# Mutating a minibinder against a Myb/SANT-like domain

The target, a Myb/SANT-like domain-containing protein from Tuberaceae, or possibly one domain of it: MAKTKWTEAMVETMLRILYEQVLQGERAENGFKKKAWTAAKEGLRVIHNIDLEASQLKAKWSNLKKDYDTYTAIKNNSGFGWDNIQGVPTAPDSVWDAYLKAHPEAEKFCL

The starting minibinder, 65 residues long: MSSFSPESLLLAFIEIAGRDGLSPEERREFAEEARALLEILKERDVPEEFVEIARELIDIFESSS

Computed backbone of the complex, before any changes:
């Protein structure tokens, strides 16, 4: 199984193309439509000379969405305050210690 | 020490903006969240067009309410 190293530029390209597809009315109940993934694949091939499968793009999207899911879970927890300028949660160390025990993925949001 | 990428949040909001059937309340909530994301992007070293995309997402969420 080839391990694809995603650069920041590749993520930016995928983002721009998926956004363009949404603007063109490529709408779905959930996720992105097949045409959107095909466009993102072609864009990566043309712009970055990398030929990925749609499943690899979907896997990258799934990993990026975990950040949003984690962000949202913290936002909905009444034990956290928020720094609205930096967009990060704030809490005493004891709150963070308890939360991270159950949710180690949240560490990337802890300052 | 924060290691999350604001592009990941931006891409999630792009997906949400492309959904059919969001309620007016959901649109208001996502517009508020997109405003918070806009402030994050302004403080981070991201391409200027991503800041503009966040502004456009706010308009998209609000124009449907």
């Amino acid at each position: 199984m080839a391990k694809t190293k995603w650069t920041e530029a590749m993520v930016e390209t995928m983002l721009r193309i998926l956004y363009e597809q949404v603007l063109q009315g490529e709408r779905a109940e959930n996720g992105f439509k097949k045409k959107a993934w095909t466009a993102a694949k072609e864009g990566l091939r043309v712009i970055h000379n990398i030929d990925l499968e749609a499943s690899q793009l979907k896997a990258k999207w799934s990993n990026l969405k975990k950040d949003y899911d984690t962000y949202t879970a913290i936002k909905n927890n009444s034990g956290f305050g928020w720094d609205n300028i930096q967009g990060v949660p704030t809490a005493p160390d004891s709150v963070w210690d308890a939360y991270l025990k159950a949710h180690p993925e949240a560490e990337k949001f802890c300052l | 020490m924060s290691s999350f990428s604001p592009e990941s949040l931006l891409l999630a909001f792009i997906e949400i903006a492309g959904r059919d059937g969001l309620s007016p309340e959901e649109r208001r909530e996502f517009a508020e969240e997109a405003r918070a994301l806009l402030e994050i992007l302004k403080e981070r070293d991201v391409p200027e067009e991503f800041v503009e995309i966040a502004r456009e997402l706010i308009d998209i969420f609000e124009s449907s309410s």

The site is mostly helical. The target offers a nonpolar surface that includes L15, Y19, F32, W61 and Y68, with charged residues such as E8, E12, R27 and K65 around it. Helix 1 of the binder lies along this surface, helix 3 covers target E12 to Y19, helix 2 touches the target near G87, and the N-terminal loop reaches target K108 and F109.

All structures and binding outcomes here are computer predictions, not measurements. Each mutant is built on and compared with the reference, the best design so far. Residues belong to the binder unless marked as the target's.

## 1. E7R and A12T

If E7R and A12T are introduced, predicted binding improves. E7 sits near the like charges of target E8 and E12, whereas R7 forms salt bridges with both. T12 keeps alanine's contact with target Y68 and adds target W61. Turning repulsion into attraction is a plausible cause, though neither mutation is tested alone. Both carry forward into the new reference.

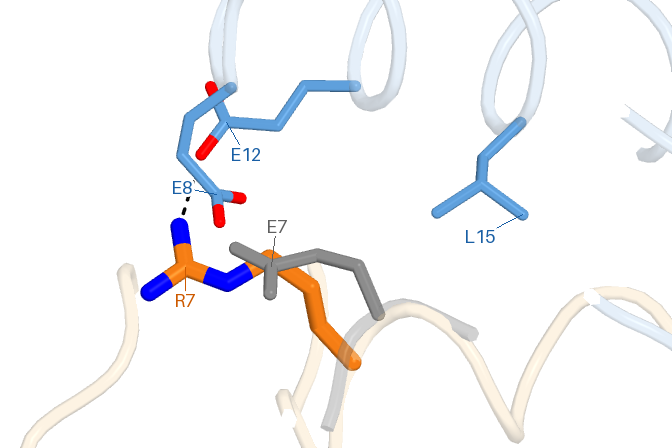
E7R beside target E8, E12 and L15, with the old side chain gray, the new one orange and target residues blue. Here and below, any dashes link polar atoms that lie close in one sampled model; the text goes by what most predictions agree on, which may be fewer bonds.

## 2. F4S and V51I

Together, F4S and V51I are predicted to impair binding. The F4 ring rests against target V88, K108 and F109, while serine only grazes target E8. Position 51 has no lasting target contact in either form, so the missing ring is the likelier cause. The reference stays.

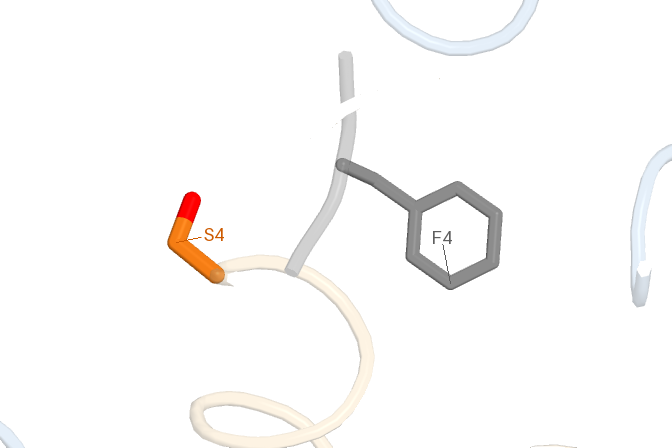
F4S, with the old binder laid onto the new pose and no target residue close enough to draw.

## 3. G18E and E43L

Between the reference and the G18E/E43L mutant, the better predicted binder is the reference. E18 gains a salt bridge with target R27 but loses glycine's backbone hydrogen bond to target A28, and L43 leaves target I85. The added charge pair apparently does not cover the losses.

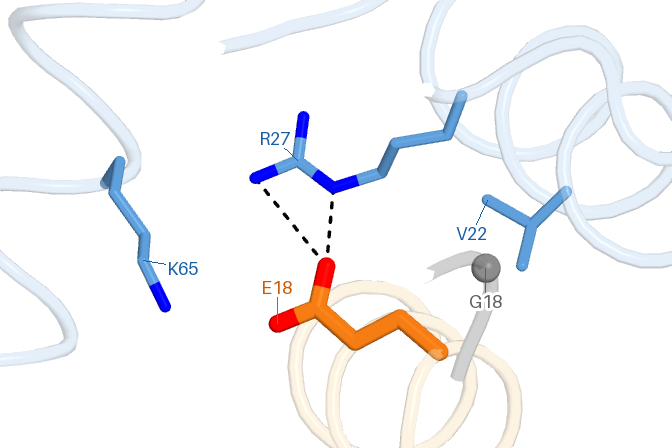
G18E with target V22, R27 and K65.

## 4. R19I and E49P

Following R19I and E49P, the complex is predicted to be far less stable. In the reference, the R19 backbone hydrogen-bonds to target R27, and E49 pairs with target R16. The mutant cannot be placed reliably, so its contacts are unknown. Proline removes a charge and might also disturb helix 3.

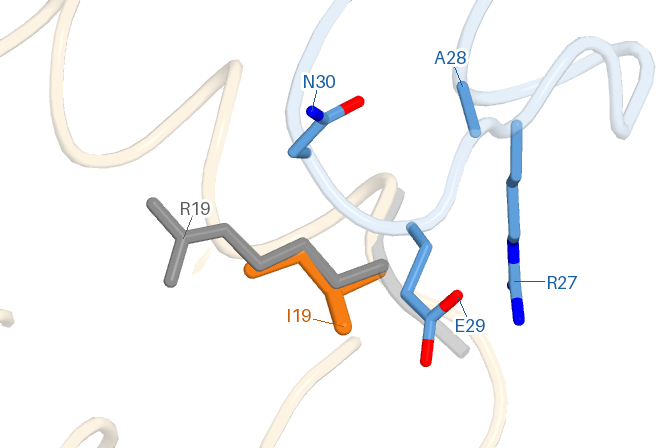
R19I with target R27, A28, E29 and N30.

## 5. D20E and F50L

After D20E and F50L, the binder is expected to hold on about as tightly as the reference. E20 keeps the backbone hydrogen bond to target A28 and adds contact with target R27. L50 still touches target E12 but no longer target L15. Both mutations may be tolerated, or their effects may cancel. Neither is kept.

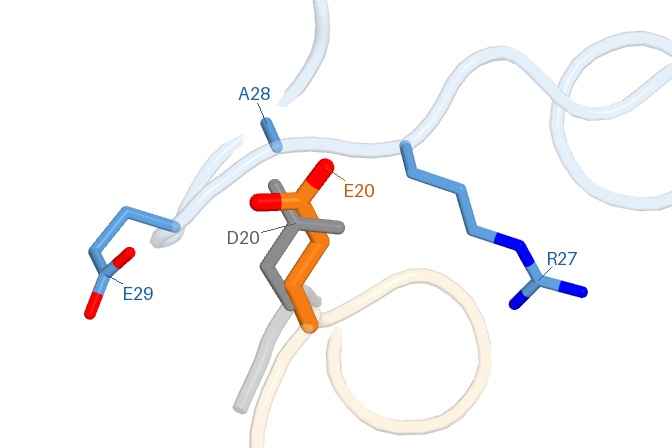
D20E with target R27, A28 and E29.

## 6. R19L and E43Y

With R19L and E43Y, the computed verdict is weaker binding. L19 trades a backbone hydrogen bond to target R27 for contact with target N30. Y43 keeps target I85 and adds target Q86, while T12 loses target W61. The contacts do not reveal which mutation is responsible.

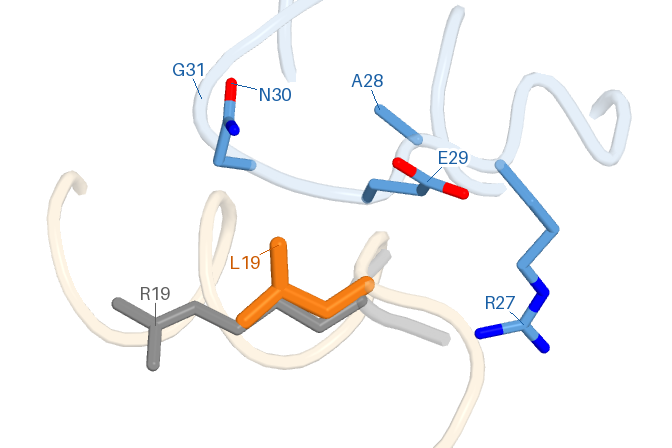
R19L beside target R27 through G31.

## 7. L11A and F50L

Introduced together, L11A and F50L improve predicted binding. L11 touches target L15, L18, F32 and W61, whereas A11 sits against target W61 and L64. L50 again gives up target L15. Since F50L makes no net difference alongside D20E, L11A is the likelier contributor. A smaller side chain may let helix 1 settle better, consistent with R7 now reaching target V11 and F4 reaching target Y71. This mutant becomes the reference.

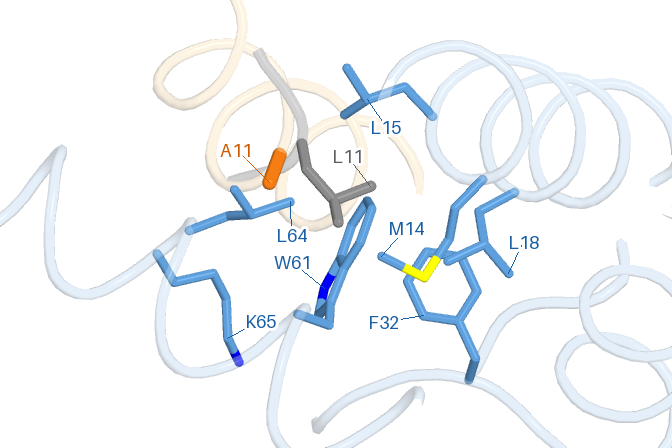
L11A among target L15, L18, F32, W61 and L64.

## 8. F4S and D20E

Of the reference and the F4S/D20E mutant, the prediction prefers the reference. S4 loses the ring's contacts with target Y71 and F109, and the N-terminal loop's hydrogen bonds to target K108 disappear. E20 preserves the salt bridge that D20 now makes with target R27, so suspicion again falls on F4S.

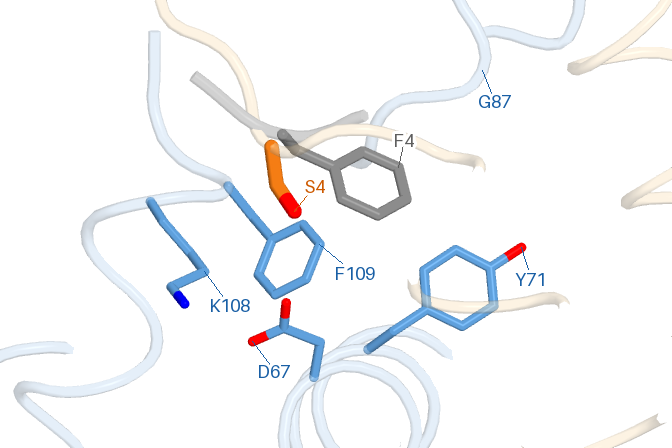
F4S with target D67, Y71, K108 and F109.

## 9. L9A and G18A

Following L9A and G18A, the modelled complex is less stable. A9 keeps target Y68 but falls short of target Y71. A18 touches target F32, and its backbone hydrogen bond moves from target R27 to target A28. S2 and S3 also release target K108, so thinner packing and a looser N-terminus may both contribute.

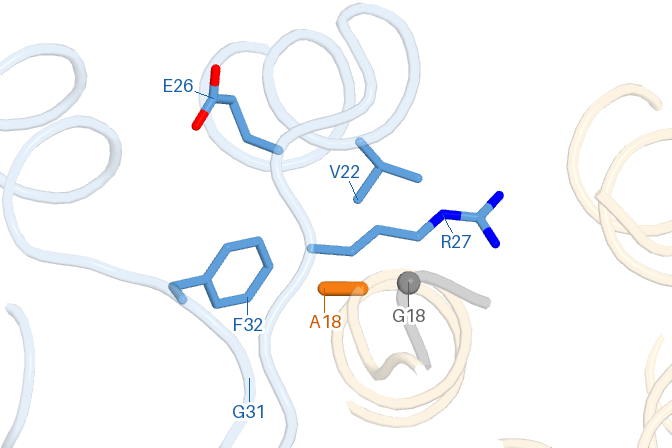
G18A with target V22, R27, G31 and F32.

## 10. A11V and I53T

After A11V and I53T, the binder's predicted hold is far looser. V11 adds target L15 and K65 to alanine's contacts, yet hydrogen bonds from S8 to target D67 and from E15 to target W61 vanish. Branched valine may wedge the helix out of position. T53 still meets target Y19, though with less nonpolar surface to offer.

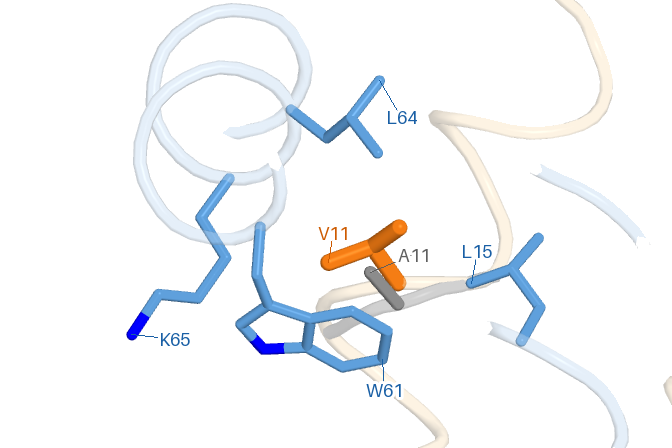
A11V with target L15, W61, L64 and K65.

## 11. F4I and R44K

If F4I and R44K are introduced, predicted binding suffers. I4 retains target Y71 and F109 and adds target Y68, but the backbone bonds from positions 3 and 4 to target K108 are lost. K44 also lacks arginine's hydrogen bond to the backbone of target Q86. Either loss could matter.

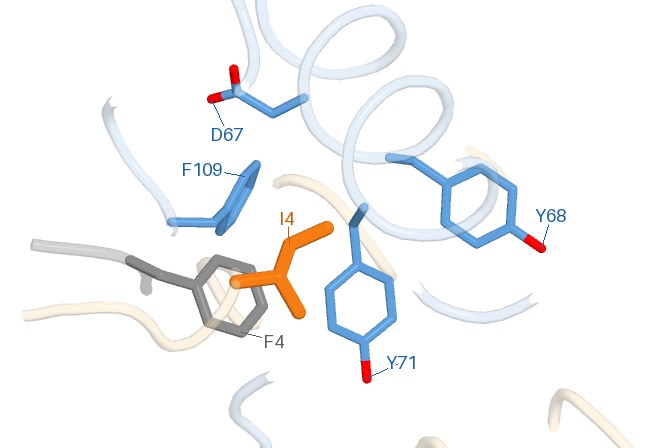
F4I with target D67, Y68, Y71 and F109, the old binder laid onto the new pose.

## 12. T12A and E15D

In this binder, T12A and E15D are expected to impair binding. Position 12 touches target Y68 either way. D15 keeps the salt bridge to target K65 but loses E15's contacts with target G31, F32 and W61. It also pairs with target R27, which G18 and D20 release. This suggests that length matters at position 15 as well as charge.

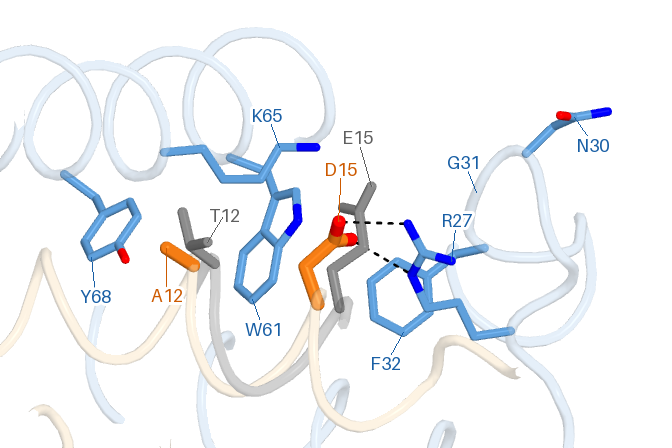
E15D and T12A with target R27, F32, W61, K65 and Y68.

## 13. R7L and I14M

Between the reference and the R7L/I14M mutant, the reference is by far the better predicted binder. L7 stays against target V11 and L15 but cannot form the salt bridge to target E8. M14 keeps isoleucine's partners and adds target L18. Hydrogen bonds to target D67 and K108 are lost elsewhere, so both lost charge and altered fit are possible causes.

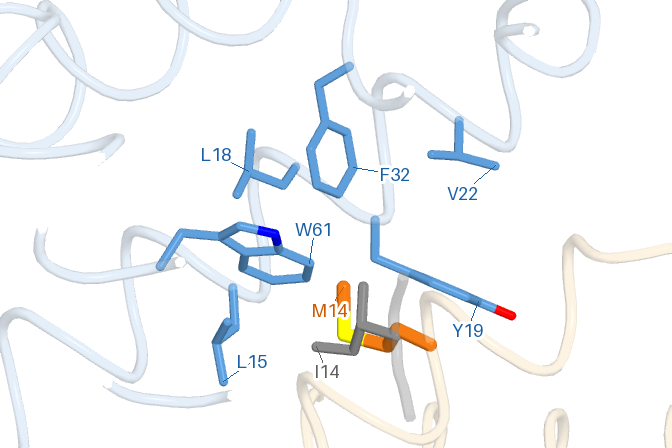
I14M with target L15, L18, Y19 and W61.

## 14. E33K and R44E

Following E33K and R44E, the computed complex is much less stable. E33 hydrogen-bonds to target Y68, whereas K33 puts a positive charge near target K75. E44 loses the bond to the backbone of target Q86. The polar contacts of helix 2 appear to matter, although the two charge reversals cannot be separated.

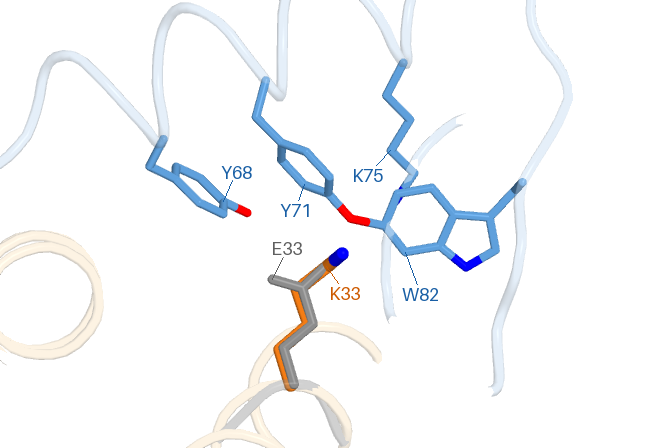
E33K with target Y68, Y71, K75 and W82, the old binder laid onto the new pose.

## 15. S2E and E15M

After S2E and E15M, the binder is predicted to grip much more loosely. E2 replaces a hydrogen bond to the backbone of target K108 with a salt bridge to its side chain. M15 still lies against target F32, W61 and K65, but without glutamate's hydrogen bond and salt bridge. Packing alone may be a poor substitute.

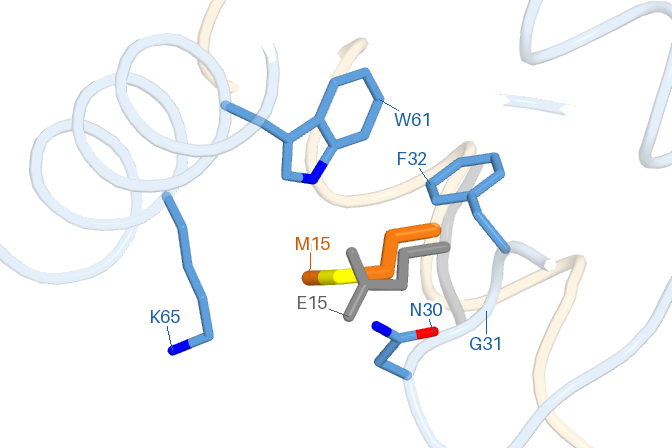
E15M with target G31, F32, W61 and K65.

## 16. R7E and A11Q

With R7E and A11Q, the prediction is a large loss of binding. E7 again faces the negative charges of target E8 and E12. Q11 adds contact with target L15 and a hydrogen bond to the backbone of target W61, but S8 loses its bond to target D67. Repulsion at position 7 and crowding at 11 would both fit the earlier mutants.

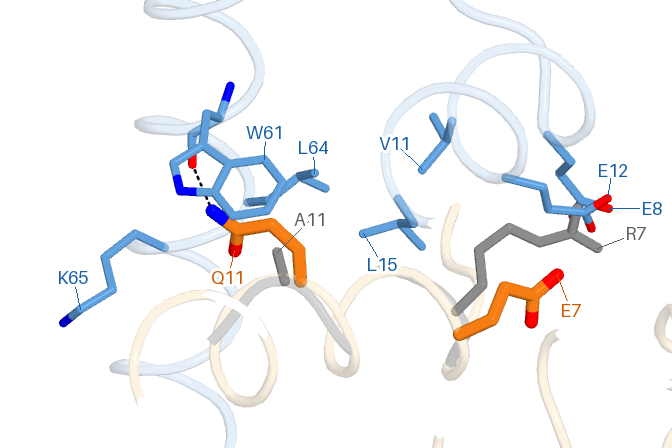
A11Q and R7E with target E8, E12, L15, W61 and L64.

## 17. I14Q and E43D

Together, I14Q and E43D severely impair predicted binding. In the reference, I14 nestles among target L15, Y19 and W61, and E43 touches target I85. No dependable arrangement emerges for the mutant, so the cost of putting a polar amide in that nonpolar patch is only a possible explanation.

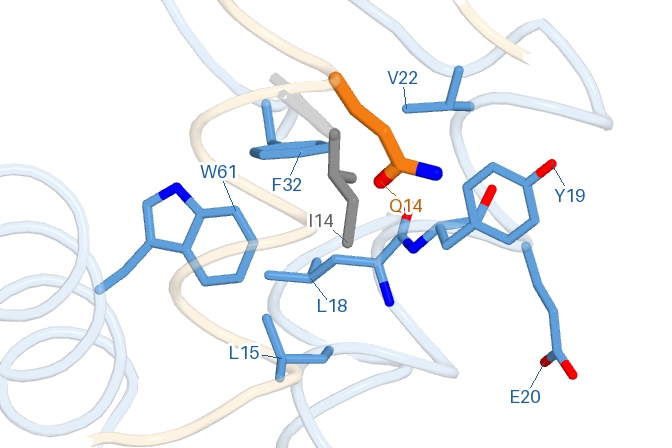
I14Q with target L15, Y19, F32 and W61, the mutant laid onto the earlier design's pose.

## 18. E15W and P47K

Of the reference and the E15W/P47K mutant, the reference is expected to bind better. W15 spreads over the target loop from R27 to F32 and hydrogen-bonds to its backbone, but gives up the polar bonds to target W61 and K65. G18 and D20 lose target R27, while position 47 touches target E12 either way. The broader contact seemingly does not repay what it displaces.

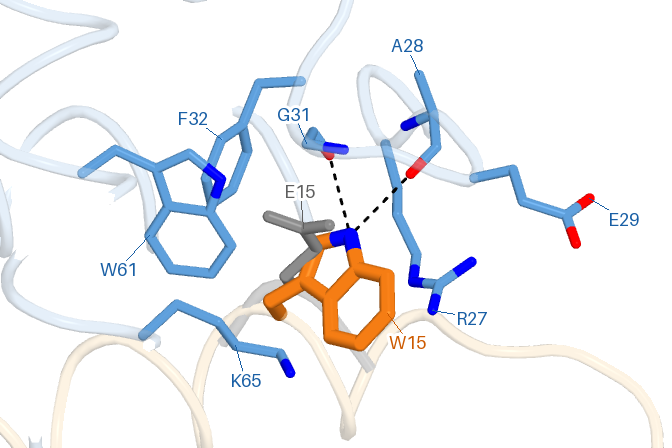
E15W with target R27, A28, G31, F32, W61 and K65.

## 19. I14L and E15L

Following I14L and E15L, the modelled complex is far less stable. Its geometry is too uncertain for contacts to be read. L15 in the binder cannot reproduce glutamate's polar bonds to target W61 and K65, and L14 changes the shape presented to target L15 and Y19. Either could contribute.

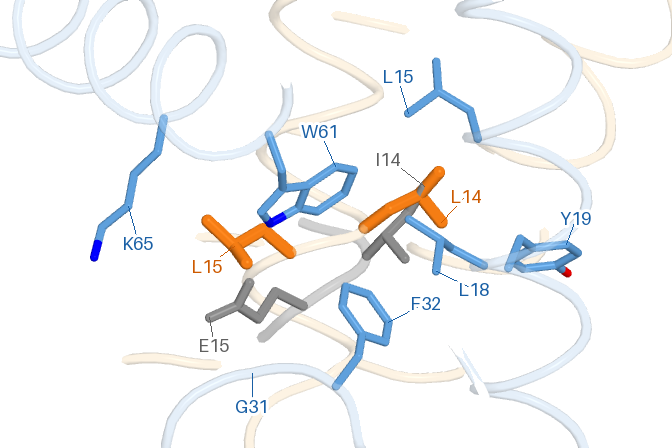
I14L and E15L with target L15, Y19, F32, W61 and K65.

## What this target wants

The best design is mutant 7, which carries E7R, L11A, A12T and F50L. It is predicted to bind far better than the start, through a confidently modelled interface.

Its sequence: MSSFSPRSLLATFIEIAGRDGLSPEERREFAEEARALLEILKERDVPEELVEIARELIDIFESSS

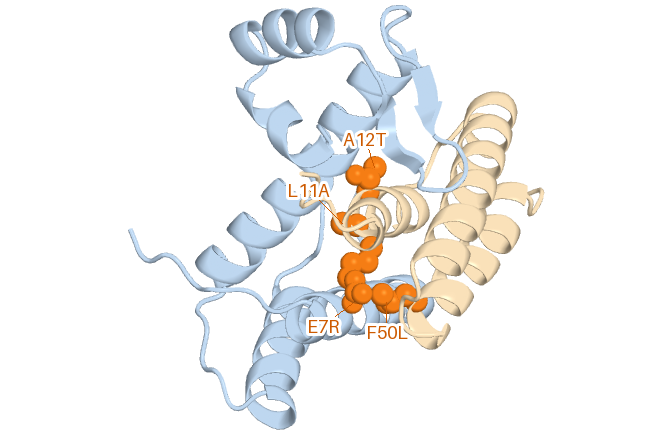
The final complex, with the target pale blue, the binder pale orange and side chains that differ from the start as orange spheres.

Because the mutations come in pairs, preferences at single positions remain inferences. Helix 1 carries most of the interface. There the predictions favor arginine at 7, facing target E8 and E12, and a small alanine at 11, against target W61 and L64. They also favor isoleucine at 14 for the nonpolar patch, and glutamate at 15 to bond with both target W61 and K65.

Around that core, the favored design keeps aromatic F4 and nonpolar L9 against target Y71, glycine at 18 beside target R27, and the hydrogen bonds of E33 and R44. Positions 20 and 50 appear to accept conservative changes.

The predictions argue against placing like charges together, trimming position 4 to serine, enlarging 11 or 18, and replacing I14, E15 or R19. On this surface, extra contact seldom improves predicted binding when it costs existing hydrogen bonds or salt bridges.